# Designing a minibinder for a cyanobacterial GNAT acetyltransferase

The target is a GNAT family acetyltransferase from Cyanobacteriota.

Target sequence: MHLQPIQSGHLRECSNLFVSVFSNPPWNETWKQEVALRRLKDCYNTPGSYGIVAIAENKIFGFAIGYAEAWHTDKHFYLKEMCVQSTNQRSGIGTQIMDVLHQDLASKGISMIYLLTMRDSPAAAFYEKCGFSNHPKITMMLKTA

Starting binder sequence: MEERVFRSKEELLAGLREIFGPEFPAGKPMFDEIYDFLAARGYDFTIEWEDGKPRYRVRRRRAQ

The two are predicted to dock like this:
């Protein structure tokens, strides 16, 4: 198992992993493969994008991808997607990806990493163990189009 | 250089600056910048965990 920066050639396999993970419990989302790929490509092609993949035997077992955003005194990183193969979610791959991502972002003046995740989920528990917490004042607001 | 293994990003940066000189990006390049620099010069860059610790591996790419 090794980690490296995400490259454009990884995106199709990352989208396959994404669909396989998020189409099953607890998420049970319906993703068409081409829509998942477009989502990851759009993220990758966003200015300030950065990501990490975990590879063993020429297969991707996990990834994280997002992009840096200017803020009034510094930069914030939006972690748009993070995904670890279901059979490997307790193997430490997610923690290793997060450690590499955090180390690199901190050195570039990123003061905060933020994300959206399902409340009271295994994903939320994972992020809490990585040092994430709920923002005390900011919330997500919705309006149906 | 066939292969070098570094035990920290700090060691990696220092070692690569010694090997490649002023061509190597100044400051604190991110891993994707380091990867791109090395790939353009025929090297692979990977991060691996050994005994619970990260190892930063640079290795010359083989023809195939």
């Amino acid at each position: 198992m090794h980690l490296q920066p995400i490259q454009s050639g990884h995106l199709r396999e990352c989208s396959n992993l994404f669909v396989s993970v998020f189409s099953n419990p607890p998420w049970n989302e319906t993703w068409k493969q081409e829509v998942a790929l477009r989502r990851l490509k759009d993220c990758y092609n966003t200015p300030g994008s950065y990501g990490i993949v975990a590879i063993a035997e020429n297969k991707i077992f996990g990834f994280a991808i997002g992009y840096a955003e200017a803020w009034h005194t510094d930069k914030h990183f939006y972690l748009k997607e993070m995904c670890v193969q279901s059979t490997n979610q307790r193997s430490g791959i997610g923690t290793q990806i997060m450690d590499v991502l955090h180390q690199d972002l901190a050195s570039k003046g990123i003061s905060m990493i933020y994300l959206l995740t399902m409340r009271d989920s295994p994903a939320a528990a994972f992020y809490e163990k990585c040092g994430f917490s709920n923002h005390p004042k900011i919330t997500m607001m919705l309006k149906t189009a | 250089m066939e292969e070098r293994v570094f035990r920290s990003k700090e060691e990696l940066l220092a070692g690569l600056r010694e090997i490649f000189g002023p061509e190597f990006p100044a400051g604190k390049p991110m891993f994707d910048e380091i990867y791109d620099f090395l790939a353009a010069r025929g090297y692979d860059f990977t991060i691996e965990w050994e005994d619970g610790k990260p190892r930063y591996r640079v290795r010359r790419r083989r023809a195939q």

All structures and binding outcomes here come from computation, and none has been measured.

## Helix contacts and the binder's strands

The first design makes the mutations K9N, F31Y and E48H in the starting binder, which is the incumbent, or best design so far. Predicted binding after these changes is far weaker. In the incumbent, K9 in helix 1 forms a salt bridge with target D104 and a hydrogen bond with target S107. F31 in helix 2 rests against target V100 and D104, and E48 in strand 2 against target H2. The variant cannot be placed reliably, and the blame cannot be divided among its mutations.

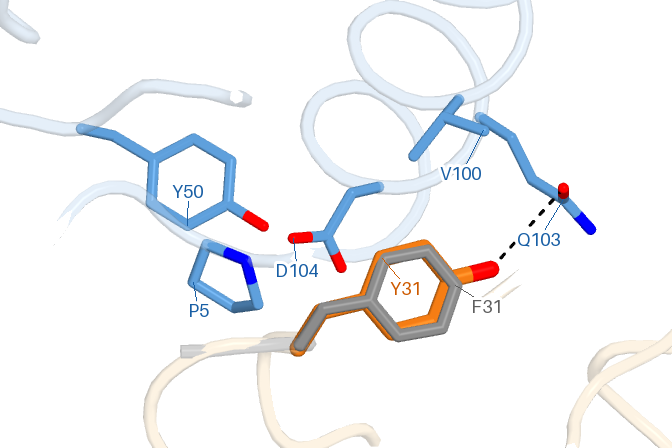
F31Y near target V100 and D104, with the old side chain gray, the new one orange and target residues blue. These views use one predicted model apiece and draw its polar contacts as dashes; the discussion ignores those that don't recur across predictions.

The short version for Y56L, in strand 3: likely better binding. The tyrosine forms a hydrogen bond with target Q103, whereas leucine makes no lasting contact with the target. That bond is evidently dispensable, but the contacts do not explain the gain. L56 is carried forward.

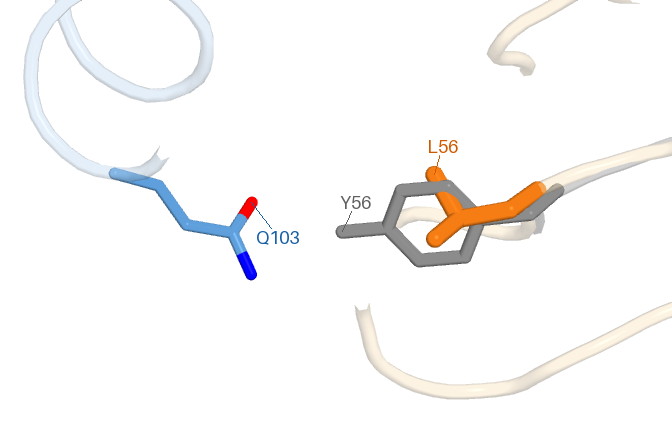
Y56L beside target Q103.

The predicted effect of D32N, I47V and W49Y on binding is positive. N32, in helix 2, lies against target P5 and Y50 as the aspartate did. In strand 2, V47 keeps the backbone hydrogen bond to target L3 and the contact with target V100, and Y49 still covers target Q96 and V100. Both smaller side chains stop packing against L3, while binder F31 gains a contact with target Y50. No single mutation can take the credit, and all three enter the incumbent.

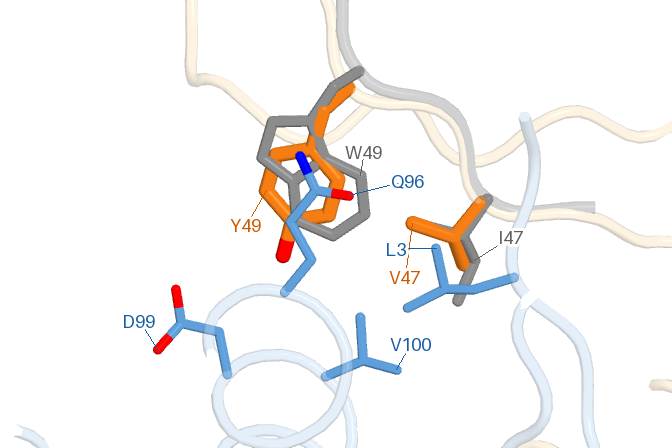
I47V and W49Y with target L3, Q96, D99 and V100.

## Strand 2 and the neighboring helix

Set against the incumbent, a Y49E variant is predicted to bind far more weakly. The tyrosine ring lies over target Q96 and V100, and with glutamate no dependable complex emerges. A charged carboxylate is probably a poor cover for valine, and the nearby target D99 may repel it.

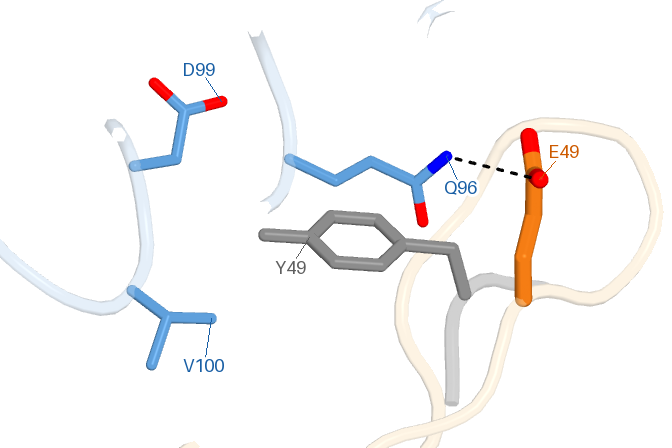
Y49E with target Q96, D99 and V100.

Carrying F31A, the design is probably a much weaker binder than the incumbent. F31 contacts target Y50, V100 and D104, and its backbone forms a hydrogen bond with D104. The alanine variant has no well-defined binding mode. Since alanine retains the backbone groups, the loss points to the ring, whose nonpolar bulk presumably fills the space between the proteins.

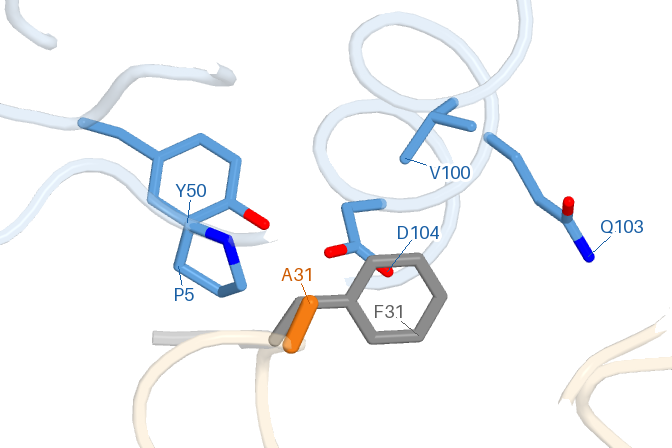
F31A among target P5, Y50, V100, Q103 and D104.

Modelled binding after Y35F, V47I and E50R is about the same. In helix 2, F35 stays against target P5 and Q7 but lacks the hydroxyl for the tyrosine's hydrogen bond to target Q4. I47 restores packing with target L3, binder F31 loses target Y50, and neither residue at binder position 50 engages the target consistently. These changes may cancel, or each may matter little. The incumbent stays.

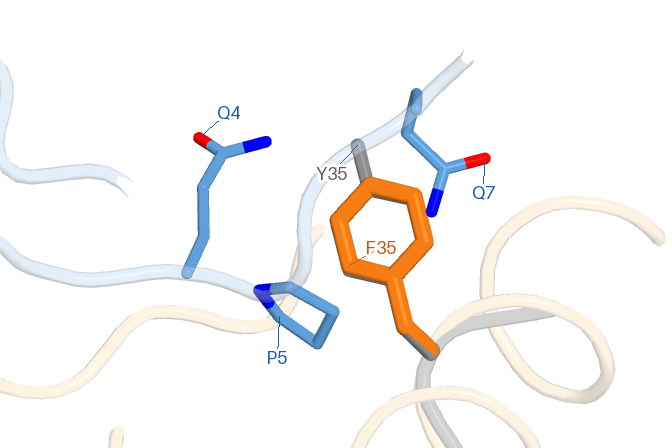
Y35F beside target Q4, P5 and Q7.

The short version for V47S: likely far worse binding. Valine touches target V100 while its backbone pairs with target L3, and the serine variant finds no convincing placement. Serine could in principle make the same backbone bond, but it is small, polar and less inclined to form a strand. The pairing seems to need a hydrophobic side chain to support it.

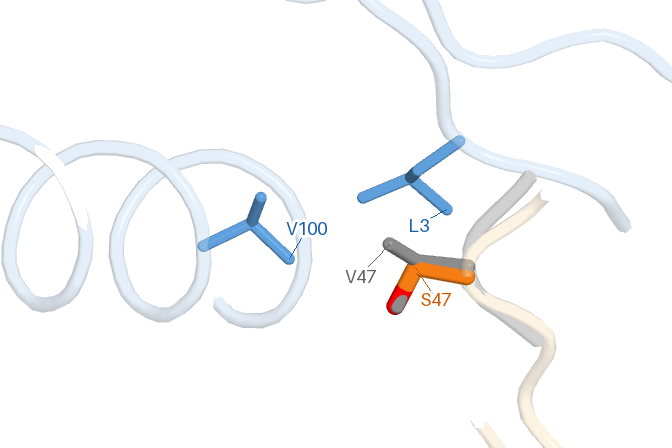
V47S with target L3 and V100.

The computed effect of V47I and Y49F on binding is positive. Isoleucine's extra carbon brings back side-chain contact with target L3, and F49 covers target Q96 and V100 without the tyrosine's hydroxyl. A more hydrophobic strand plausibly suits the leucine and valine opposite it. Neither mutation is tested alone, so the gain belongs to the pair, and both are kept.

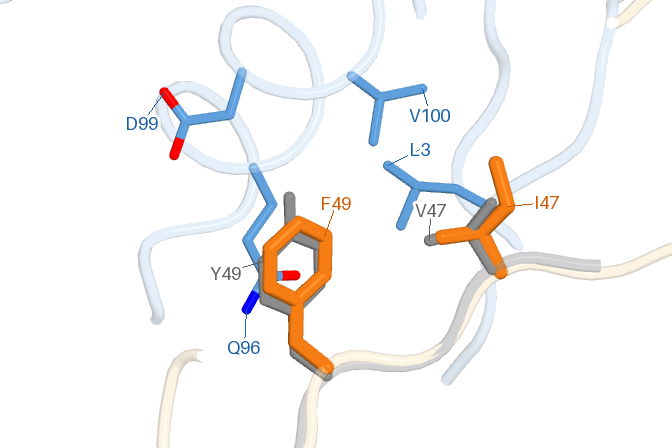
V47I and Y49F with target L3, Q96, D99 and V100.

The D36E variant and the incumbent are predicted to bind about equally. Either acid at this helix 2 position only grazes target Q7. Lengthening a side chain at the rim, with its charge unchanged, appears to offer little, and D36 remains.

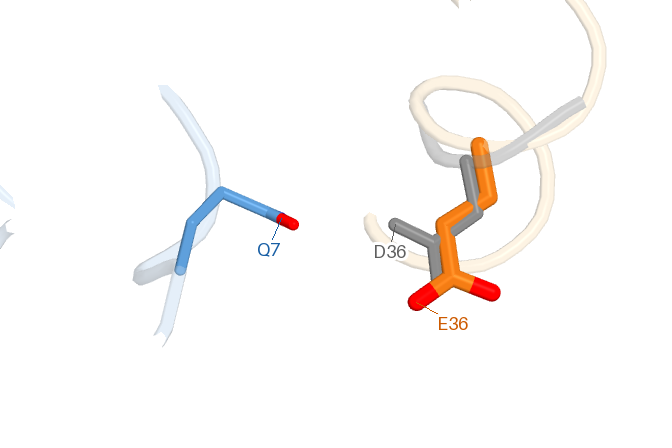
D36E near target Q7.

Carrying F49D, the design is probably a far weaker binder than the incumbent. Phenylalanine reaches both target Q96 and V100, but the short aspartate reaches only Q96. Together with the glutamate result, this suggests that position 49 needs a nonpolar surface over V100 and tolerates negative charge poorly.

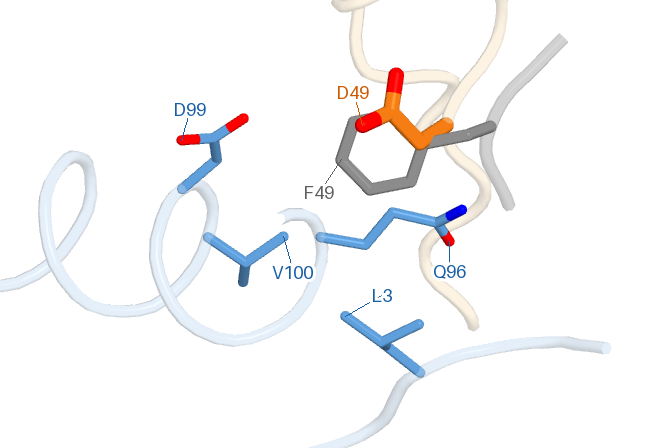
F49D with target L3, Q96, D99 and V100.

## Helix 2 and the preceding loop

Predicted binding after Y35N is about the same. In the current incumbent, the tyrosine leans on target P5 and Q7. Asparagine keeps only P5, and binder F45 now touches that proline too, perhaps compensating. A ring seems optional here, though the incumbent retains Y35.

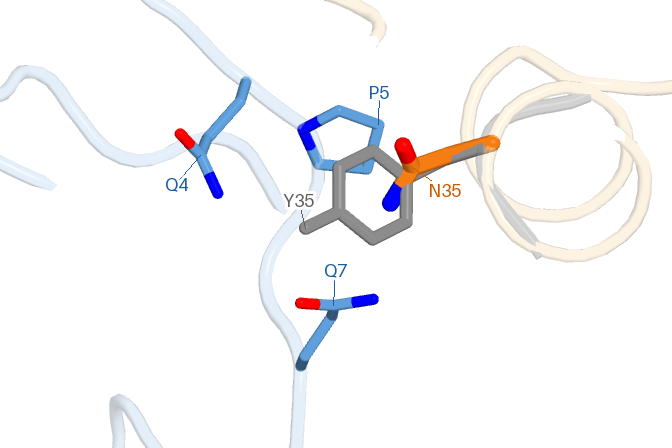
Y35N beside target Q4, P5 and Q7.

The short version for K28R with I47N: likely far worse binding. K28, in the loop, makes a backbone hydrogen bond to target K108, and I47 sits against target L3 and V100. The variant yields no trustworthy complex. Arginine preserves the charge and backbone of lysine, so the polar asparagine is the likelier cause, as V47S also suggests, but the two mutations are not separated.

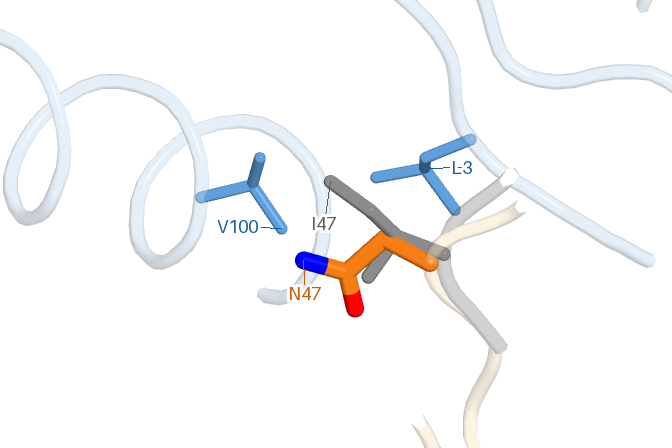
I47N with target L3 and V100.

The predicted effect of M30W and F31R on binding is strongly negative. M30, in the loop, nestles among target Y50, D104, L105 and K108, with F31 next door on V100 and D104. The variant's position is left unresolved. Tryptophan may crowd the site, and arginine puts a charge where a nonpolar ring lay, so either could be responsible. The proximity of an aspartate evidently does not guarantee that arginine will help.

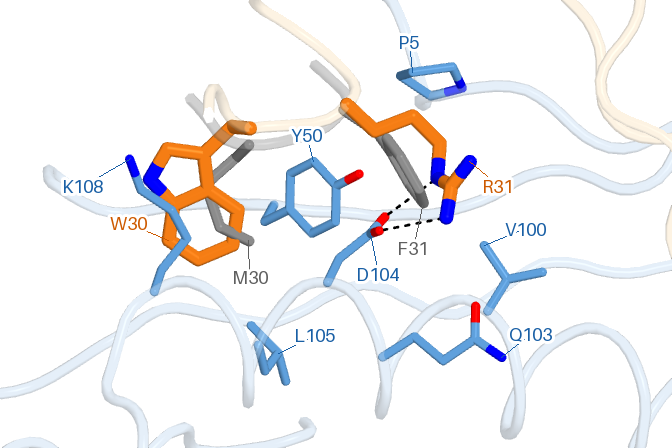
M30W and F31R with target Y50, V100, D104, L105 and K108.

Compared with the incumbent, an N32P variant is expected to bind about as well. Proline meets target P5 and Y50 just as asparagine does. Position 32 lies in the first turn of helix 2, where proline is often tolerated, and its ring offers a reasonable packing surface. N32 stays.

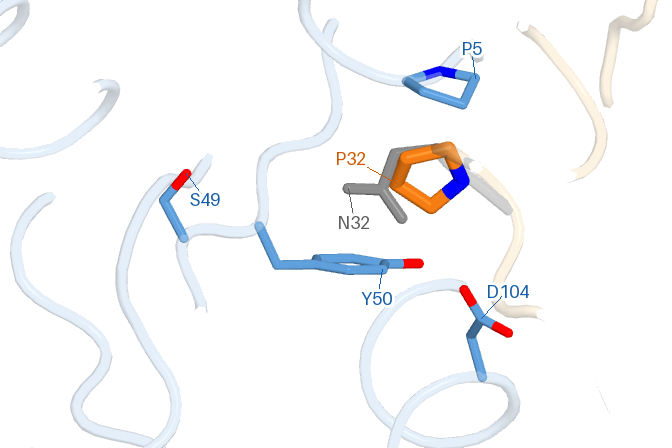
N32P with target P5, S49, Y50 and D104.

Carrying N32A, the design is probably a weaker binder than the incumbent. Alanine also touches target P5 and Y50, but binder M30 loses its contact with target L105. Because proline is tolerated, a missing amide is an unlikely explanation. Alanine may simply be too small to keep this region well seated.

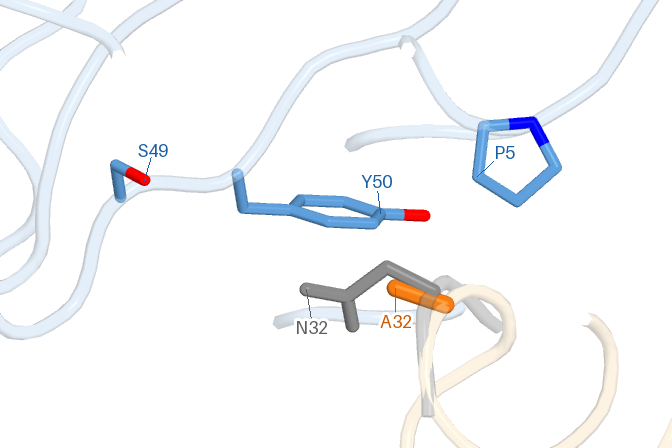
N32A with target P5, S49 and Y50.

Predicted binding after M30L is stronger. Leucine gives up methionine's contact with target Y50 but keeps D104, L105 and K108, and binder N32 gains a hydrogen bond to the backbone of target S49. The branched, less flexible side chain may fit more snugly against L105 and the aliphatic stem of K108, letting the neighboring residues settle. L30 joins the incumbent.

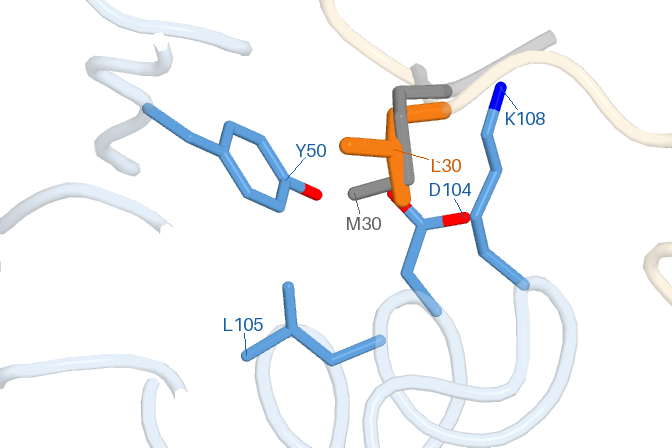
M30L among target Y50, D104, L105 and K108.

## The strand pairing and the patch around target D104

The short version for I47F: likely worse binding. Phenylalanine keeps the backbone bond to target L3 and the packing with L3 and V100, and it also reaches target Q4, P5 and I52. A wider reach does not ensure a better fit. The ring may be too bulky for a space that suits isoleucine or valine, although the contacts alone do not show this.

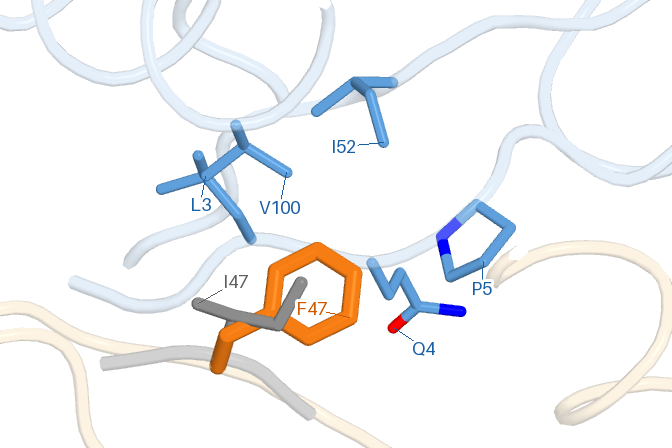
I47F with target L3, Q4, P5, I52 and V100.

The computed effect of K9M, L30E and F31N on binding is strongly negative. Binder K9, L30 and F31 all meet target D104 in the incumbent, and the variant has no credible bound arrangement. Methionine cannot form the salt bridge, glutamate brings a like charge toward D104, and asparagine removes the ring beside target V100. Each could contribute, though only the loss of that ring has been tested by itself.

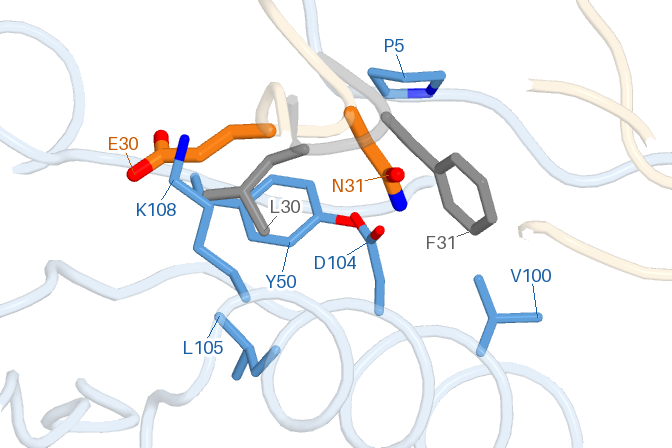
L30E and F31N laid onto the incumbent's pose, with target Y50, V100, D104, L105 and K108.

## The resulting interface

The best design overall is the incumbent established by M30L. It differs from the start by M30L, D32N, W49F and Y56L, with position 47 back at isoleucine. It is predicted to bind far better than the starting binder, and its interface is modelled with confidence.

Final binder sequence: MEERVFRSKEELLAGLREIFGPEFPAGKPLFNEIYDFLAARGYDFTIEFEDGKPRLRVRRRRAQ

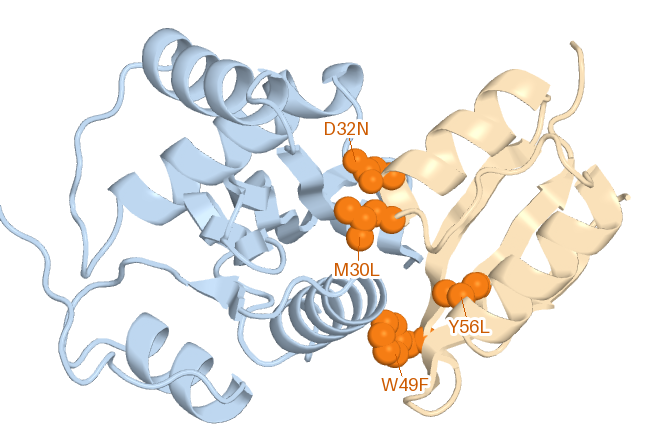
The final complex, with the target pale blue, the binder pale orange and side chains that differ from the start as orange spheres.

The predictions favor a hydrophobic cluster around target V100, formed by binder positions 31, 47 and 49. They favor phenylalanine at 31, a branched aliphatic residue at 47, whose backbone pairs with target L3, and an aromatic ring at 49. The best design uses isoleucine and phenylalanine at the latter two.

Around this cluster, they favor leucine at binder position 30, against target L105 and K108, and asparagine or proline at 32, against target P5 and Y50. Leucine is preferred to tyrosine at 56. The best design also keeps salt bridges from binder K9 to target D104 and from binder E33 to target K108, though neither is tested in isolation. Binder positions 35 and 36 accept the substitutions tried.

The predictions argue against alanine at 31 or 32, polar residues or a bulky ring at 47, and acids at 49. What they favor on this target is nonpolar side chains of the right size at the center, even when an alternative touches more of the surface.